A binder for this site on the Halobacterial output domain-containing protein from Dictyobacter faced a mixed surface of hydrophobic side chains, charged groups and exposed backbone. The chemical problem was to cover the greasy parts without stripping water from polar groups and leaving them unpaired. All structures and binding outcomes here were computed, not measured.

Target: MSTPSQAQLWLEKNQENPAIQFLSAWITETLQRPLESIENIEIVPDDPDTPAEIEFIVSFADGSSATQTVQVAD

Starting antibody Fv: VH: QVQLQESGPGLVKPSQTLSLTCSFSGFSLSIKYTGMGWIRQPSGKGLEWLAHILYNGNTYYNPSLKSRLTISKDTSKNQVSLKITSVTAADTAVYFCARLFDLQNYFFSWGQGTLVTVSS VL: DIQMTQSTSSLSASVGDRVTITCRASQSIYNELNWYQQKPGKAVKLLIFWADRLHSGVPSRFSGSGSGTDYTLTISSLQQEDFATYFCQQGYTLPFTFGQGTKLEIK

Structure prediction before any mutation:
């Protein structure tokens, strides 16, 4: 019955990326939500050409969402 | 302002090594989650991703050409280079360098391209 | 490797028309679908990334839609400067692959 969402599969595929490792830990450890509850992930750079920060918006099957922002410029 | 310019030999003989250079200005290769890639286009045909190098130095190669490709960067010269060994007529194409955003894997800034012809 | 298919290699339309260009992936690519515009002698331009996000400076008449395996680029009111070849590209897995292109010709 429990088929992984495409968002869950995407996270699993990208686990070598440190930002995705951080996002996955934030979902499971801070939000205490299982990855299987994820319905969608949006990635929003503040500037697609020269990003200084990236906003991750995670939507869950229950209709809720949460946002995490990562600083990438220095 | 951001600028990318490819340079190459124009004409290369079969079996030689093709060397390409992408010279750029207006940005840093150290911006996290970005990189520089090479894409080629044979005349009248589609686009083929060849390789890319990321901000952290990691390199990735198209498996169909992997043993023939070497990508590198020289931060002191603001350059990214690609070498293709043992070229044949199938390597005749316009070669583009382009900036990559690694988290969503899109090429957001492209050079104008440089034609390389492999011919005796 | 993921094959990207643009079923139409060439289409003609008039200024002001609504144009759609389709792209199909051989497997689900979870919105990692990008659209590019190519004109002869010019640098390739990114139009749409992540299936439906408009890149900076791209006119709002361009839009993207789709999910899973089926994606569409739409030009809501075709302009004379839109005559070009359009490519889709998947970024889901290496090697990154492009559709063969759709050449848009203006009548």
């Amino acid at each position: 019955m429990s088929t992984p969402s495409q968002a869950q599969l995407w996270l699993e595929k990208n686990q070598e990326n440190p930002a995705i490792q951080f996002l996955s830990a934030w979902i499971t450890e801070t939000l205490q939500r299982p990855l299987e509850s994820i319905e969608n992930i949006e990635i929003v750079p503040d500037d697609p050409d020269t990003p200084a920060e990236i906003e991750f918006i995670v939507s869950f099957a229950d209709g809720s969402s949460a946002t995490q922002t990562v600083q990438v410029a220095d | 302002q951001v600028q990318l310019q490819e340079s190459g030999p124009g004409l290369v003989k079969p079996s030689q090594t093709l060397s390409l250079t992408c010279s750029f200005s207006g940005f840093s290769l150290s911006i996290k989650y970005t990189g520089m890639g090479w894409i080629r286009q044979p005349s009248g045909k589609g686009l083929e991703w060849l390789a890319h190098i990321l901000y952290n130095g990691n390199t990735y190669y198209n498996p169909s050409l992997k043993s023939r490709l070497t990508i590198s960067k020289d931060t002191s010269k603001n350059q990214v280079s690609l070498k293709i060994t043992s070229v044949t007529a199938a390597d005749t194409a316009v070669y583009f360098c382009a900036r990559l955003f690694d988290l969503q894997n899109y090429f957001f800034s492209w050079g104008q391209g440089t034609l390389v012809t492999v011919s005796s | 490797d993921i094959q990207m298919t643009q079923s139409t290699s060439s289409l003609s339309a008039s200024v002001g028309d609504r144009v759609t260009i389709t792209c199909r992936a051989s497997q689900s690519i979870y919105n990692e679908l990008n659209w590019y515009q190519q004109k002869p002698g010019k640098a390739v331009k990114l139009l749409i990334f992540w299936a439906d996000r408009l890149h900076s400076g791209v006119p709002s008449r361009f839009s993207g839609s789709g999910s899973g395996t089926d994606y569409t680029l739409t030009i809501s009111s075709l302009q004379q400067e839109d005559f070009a070849t359009y490519f889709c590209q998947q970024g889901y897995t290496l090697p990154f692959t492009f559709g063969q292109g759709t050449k848009l010709e203006i009548k």

Numbering is sequential along each chain rather than by an antibody scheme. Binder residues are marked VH or VL, and unmarked residues belong to the target.

## Variant 1: VL Glu32Thr

In predicted binding, VL Glu32Thr was an improvement on the start and became the working design. The CDR-L1 glutamate had packed against and hydrogen-bonded to target Trp10 and formed a salt bridge with Lys13. Threonine only grazed Trp10, and VL Tyr92 lost its backbone hydrogen bond to Lys13. These losses do not explain the gain, though partly burying the carboxylate may have cost more than it repaid.

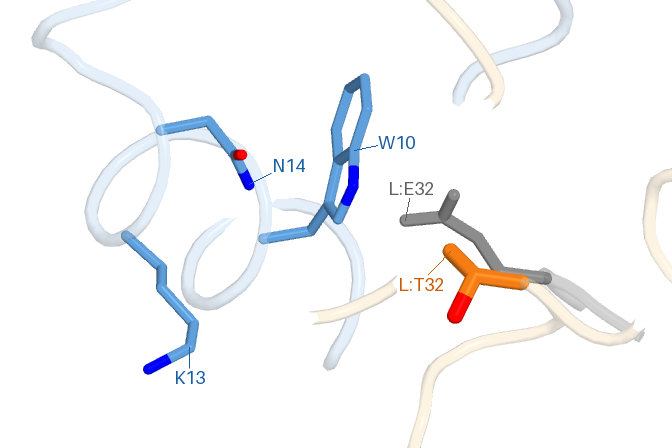
VL Glu32Thr near target Trp10 and Lys13, with the old side chain gray, the new one orange and target residues blue. Only one of the repeated predictions is pictured each time, with dashes for its possible hydrogen bonds; the text counts only contacts that most of the models share.

## Variant 2: VH Ile31Val

Carrying VH Ile31Val, the modelled complex appeared about as stable as the working design, which stayed unchanged. This CDR-H1 residue brushed target Pro51 as isoleucine, and Pro51 and Val72 as valine. With such light contact, a methylene group probably mattered little.

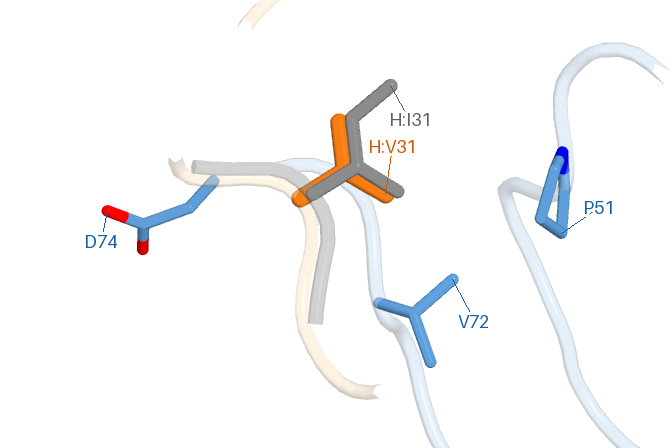
VH Ile31Val beside target Pro51, Val72 and Asp74.

## Variant 3: VL Trp50Ile

With VL Trp50Ile, predicted binding ended up far worse. The CDR-L2 tryptophan had rested against Trp10 on a target helix, and the variant could not be placed reliably. Isoleucine is hydrophobic too, but presumably could not replace the broad indole face.

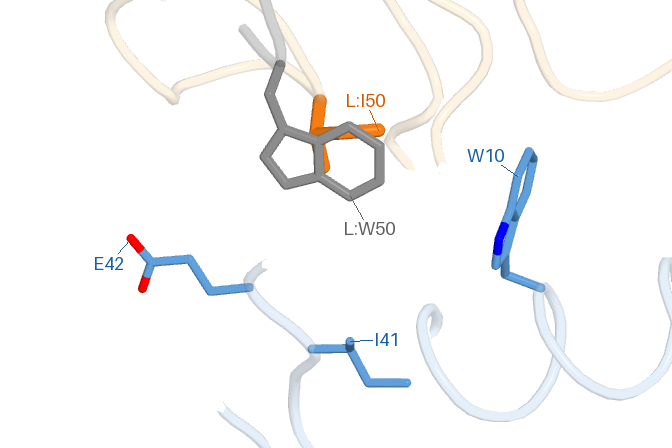
VL Trp50Ile with target Trp10, Ile41 and Glu42.

## Variant 4: VH Phe101Trp

The computed effect of VH Phe101Trp on binding was favorable, and the edit was kept. Both CDR-H3 rings lay against target Pro45 and Ile54, so the larger one may have filled this hydrophobic patch better. Elsewhere, VL Trp50 gained a hydrogen bond to the Ile41 backbone, while VL Phe49 lost its packing against Pro48 and VL His55 its bond to Asp49.

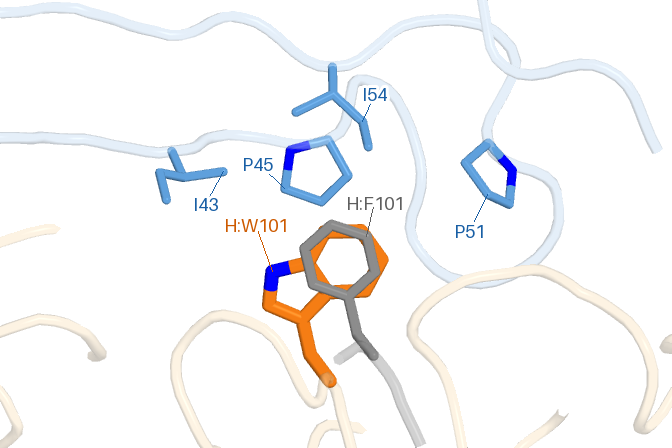
VH Phe101Trp among target Ile43, Pro45, Pro51 and Ile54.

## Variant 5: VH Tyr106Asp

Predicted binding by the VH Tyr106Asp variant trailed that of the working design. The CDR-H3 tyrosine had only skimmed target Pro45, and aspartate held no lasting contact. The binder shifted, and VH Gln104 lost its hold on Ile43. A negative charge may have been unwelcome near the target's acidic loop.

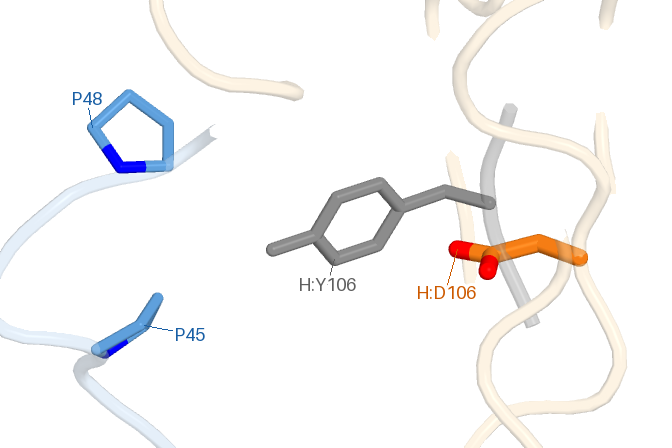
VH Tyr106Asp near target Pro45 and Pro48.

## Variant 6: VH Arg99Leu

The binder carrying VH Arg99Leu was predicted to underperform the working design by a wide margin. The CDR-H3 arginine had only light contact with target Pro48 and Asp49, yet leucine left no dependable binding mode. Those contacts hardly explain so large a drop, although lost attraction to Asp49 might.

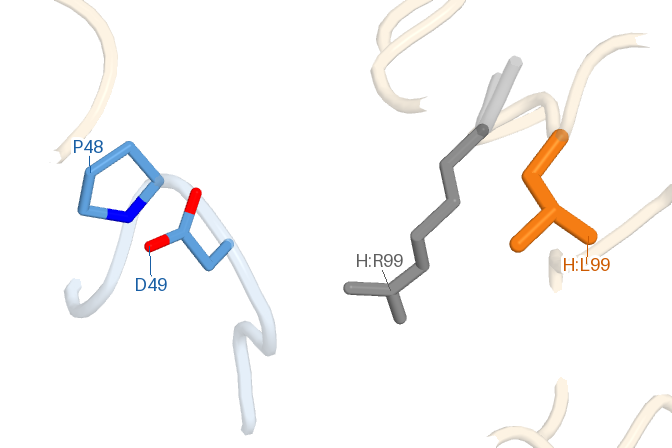
VH Arg99Leu beside target Pro48 and Asp49.

## Variant 7: VL Tyr30His

In predicted binding, VL Tyr30His was a large step backward. The CDR-L1 tyrosine had covered target Gln6, Ala7 and Trp10 while hydrogen-bonding to Asn40 and the Ile41 backbone. Histidine packed only against Gln6 and Leu9, and VL Ser28 and VL Trp50 lost contacts too. The shorter side chain apparently could not bridge helix and strand.

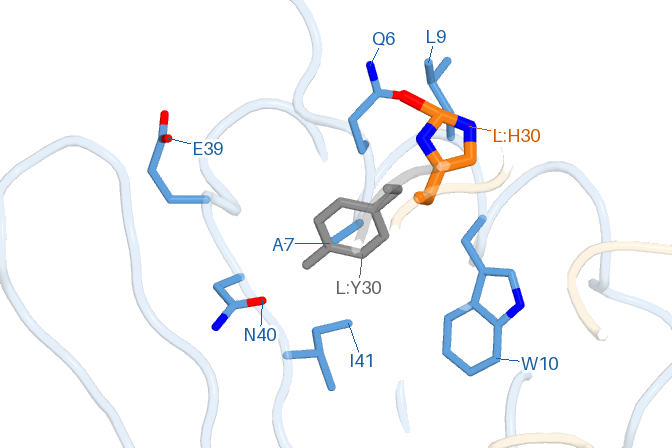
VL Tyr30His with target Gln6, Ala7, Leu9, Trp10, Asn40 and Ile41.

## Variant 8: VH Phe108His + VL His55Phe

With VH Phe108His + VL His55Phe, the modelled complex appeared more stable, and both edits joined the working design. In CDR-H3, VH Phe108 had packed against target Pro48 and Asp49, whereas histidine stayed against Asp49 and hydrogen-bonded to its side chain and backbone. In CDR-L2, VL His55 had lacked a persistent contact, whereas phenylalanine covered Pro48 and Asp49. VH Tyr106 also engaged Pro48. The pair plausibly gave this loop polar partners while preserving aromatic cover, but neither edit can be credited alone.

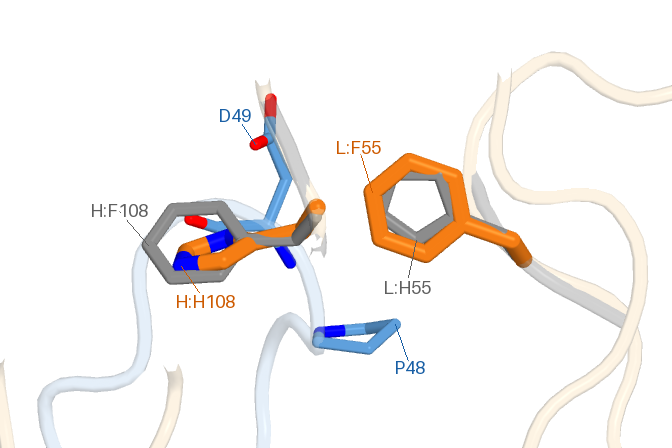
VH Phe108His + VL His55Phe at target Pro48 and Asp49, with the old binder laid onto the new pose.

## Variant 9: VH Arg99Asn

As for VH Arg99Asn, the binder was predicted to bind far worse. By now the arginine formed a salt bridge with target Asp49 and a hydrogen bond to its backbone. Asparagine gave no trustworthy placement. Since neither a polar nor a hydrophobic replacement served, arginine's charge and reach probably mattered.

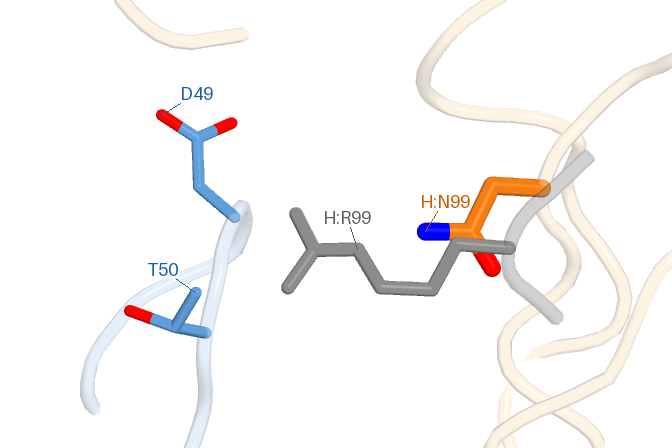
VH Arg99Asn near target Asp49 and Thr50.

## Variant 10: VL Phe49Ala

The computed verdict on VL Phe49Ala was unfavorable. This framework phenylalanine had leaned on target Pro48, while alanine made no consistent contact. VH Tyr106 also let go of Pro48, and VH His108 lost its bond to the Asp49 backbone, suggesting that the ring helped seat the loop.

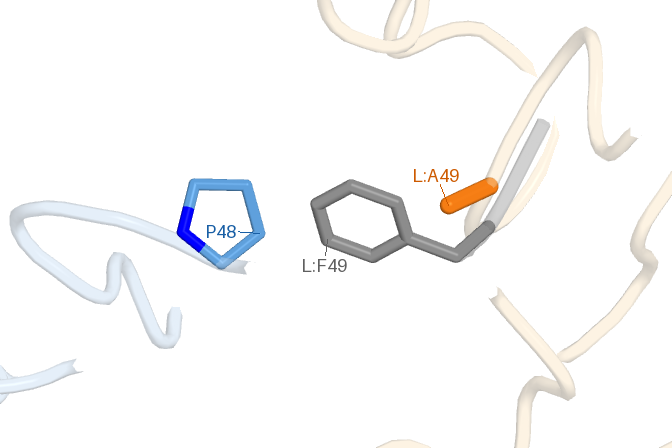
VL Phe49Ala beside target Pro48.

## Variant 11: VH His108Asp + VL Thr93Asp

Expected binding with VH His108Asp + VL Thr93Asp fell behind that of the working design. VH Asp108 gave up histidine's bonds to target Asp49 and merely brushed Pro48. In CDR-L3, VL Asp93 replaced a hydrogen bond to Lys13 with a salt bridge. Repulsion from Asp49 may have outweighed any benefit, but the edits were not tested separately.

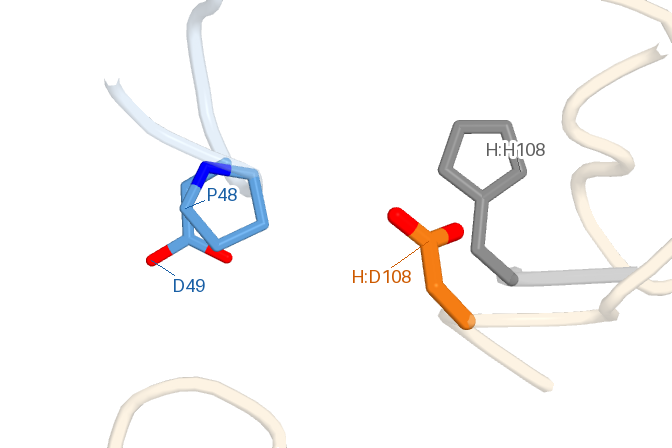
VH His108Asp near target Pro48 and Asp49.

## Variant 12: VH Tyr33Arg + VL Arg53His

The binder carrying VH Tyr33Arg + VL Arg53His greatly underperformed the working design in predicted binding. The CDR-H1 tyrosine had packed against target Ala19 and Val72, and the CDR-L2 arginine had hydrogen-bonded to the Ile43 backbone. No reliable complex emerged. A charge on the nonpolar patch, histidine's shorter reach, or both could have been responsible.

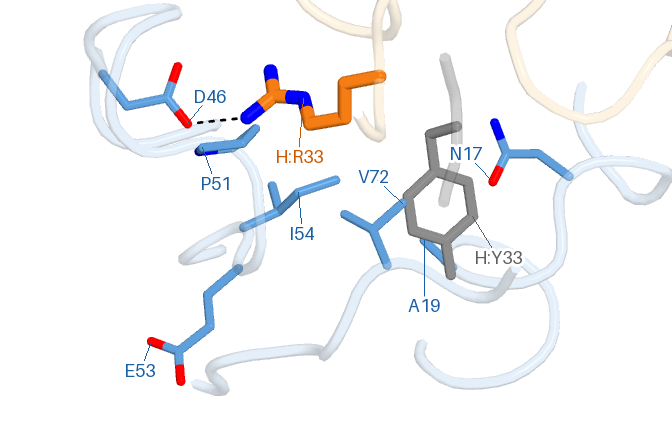
VH Tyr33Arg among target Asn17, Ala19, Ile54 and Val72.

## Variant 13: VL Thr32Glu

VL Thr32Glu was a step backward in predicted binding. Where threonine had grazed target Trp10, the restored glutamate regained its salt bridge with Lys13, but VH Gln104, VH Tyr106 and VL Ser28 lost contacts. As variant 1 also suggested, a salt bridge need not be a net benefit.

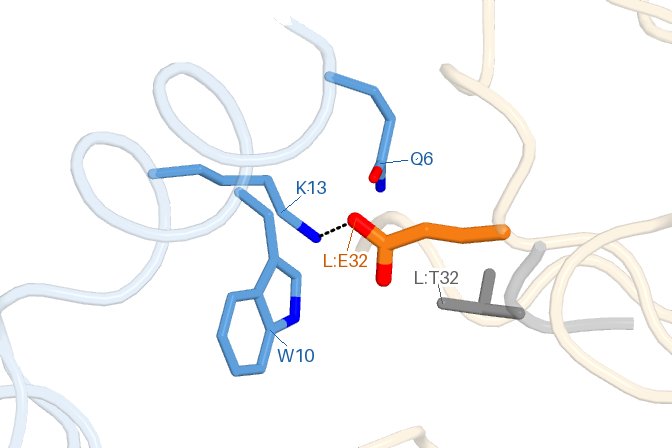
VL Thr32Glu with target Gln6, Trp10 and Lys13.

## Variant 14: VH Tyr106Asn + VL Tyr30Pro

Carrying VH Tyr106Asn + VL Tyr30Pro, the modelled complex appeared far less stable than the working design. VH Tyr106 had held target Pro48 by packing and a hydrogen bond to its backbone, while VL Tyr30 had linked the Trp10 helix to Asn40 and Ile41. Without them the binding geometry was uncertain. Proline may also have distorted CDR-L1, though each edit's share is unknown.

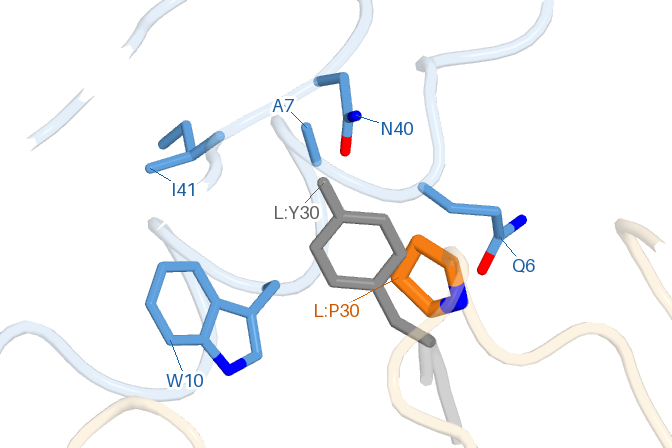
VL Tyr30Pro near target Gln6, Ala7, Trp10, Asn40 and Ile41.

## Variant 15: VL Asn31Lys

With VL Asn31Lys, predicted binding ended up better, and the edit was carried forward. The CDR-L1 asparagine had no regular target partner. Lysine hydrogen-bonded to Asn40 and the Ile41 backbone and formed a salt bridge with Glu42, which VL Arg53 now also paired with. A long cationic side chain seemed well suited to this acidic strand.

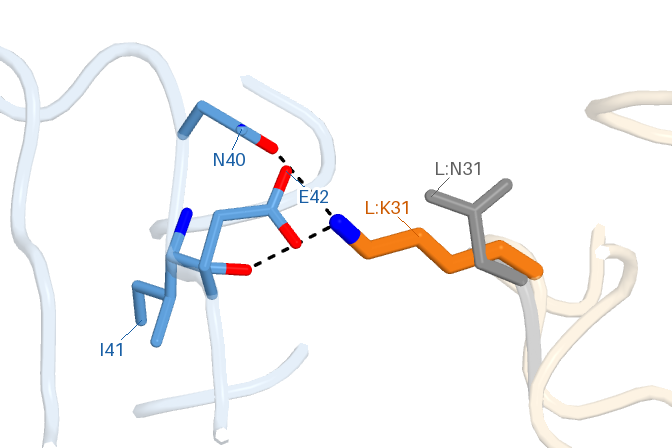
VL Asn31Lys beside target Asn40, Ile41 and Glu42.

## Variant 16: VH Lys32Gln + VL Ser56Gly

The computed effect of VH Lys32Gln + VL Ser56Gly was favorable, and both were kept. The CDR-H1 lysine had only grazed target Val72, whereas glutamine packed against Ala73 and bonded to its backbone through both main chain and side chain. In CDR-L2, glycine traded serine's hydrogen bond to Asp47 for a faint contact with Pro48. VH Tyr33 also gained packing against Ile54. A better grip on the target's C-terminus is a plausible cause, but neither edit was isolated.

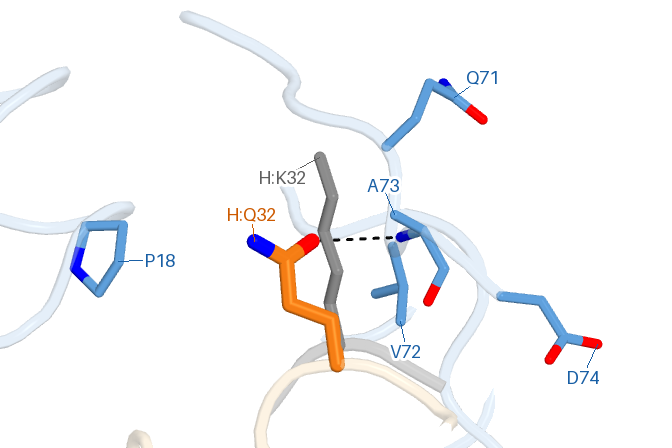
VH Lys32Gln near target Val72, Ala73 and Asp74.

## The resulting design

Variant 16 was the best overall, with far better predicted binding than the start. It carried VH Lys32Gln + Phe101Trp + Phe108His and VL Asn31Lys + Glu32Thr + His55Phe + Ser56Gly.

Final design: VH: QVQLQESGPGLVKPSQTLSLTCSFSGFSLSIQYTGMGWIRQPSGKGLEWLAHILYNGNTYYNPSLKSRLTISKDTSKNQVSLKITSVTAADTAVYFCARLWDLQNYFHSWGQGTLVTVSS VL: DIQMTQSTSSLSASVGDRVTITCRASQSIYKTLNWYQQKPGKAVKLLIFWADRLFGGVPSRFSGSGSGTDYTLTISSLQQEDFATYFCQQGYTLPFTFGQGTKLEIK

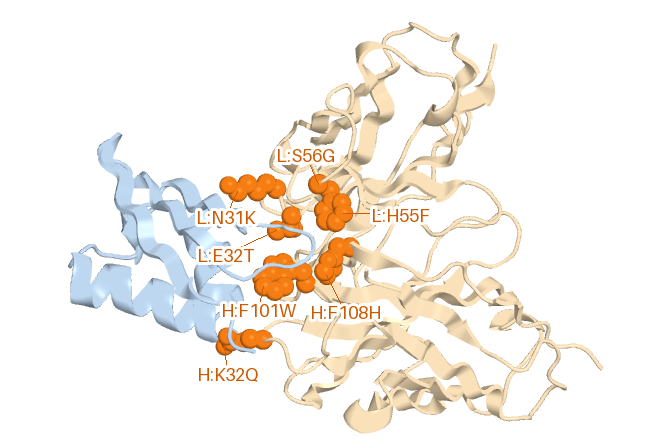
The whole final complex, with the target pale blue, the binder pale orange and side chains that differ from the start as orange spheres.

Around target Trp10, the predictions favored the large aromatics VL Tyr30 and VL Trp50, with neutral threonine over glutamate at VL 32. Along the neighboring strand they favored long cations facing Glu42, supplied by VL Lys31 and VL Arg53.

The target's Pro48 and Asp49 loop was best served by VH Arg99 and VH His108 as polar partners, surrounded by the rings of VL Phe49, VL Phe55 and VH Tyr106. The hydrophobic patch around Ile54 took bulky side chains at VH Trp101, VH Tyr33 and VH Leu103, while VH Gln32 and VH Gln104 bonded to target backbone. Support for VH Leu103 and VH Gln104 came from modelled contacts alone.

The predictions argued against placing carboxylates near the Asp49 loop, shrinking the aromatics at VL 30, 49 or 50, and replacing VH Arg99 with a shorter, neutral residue.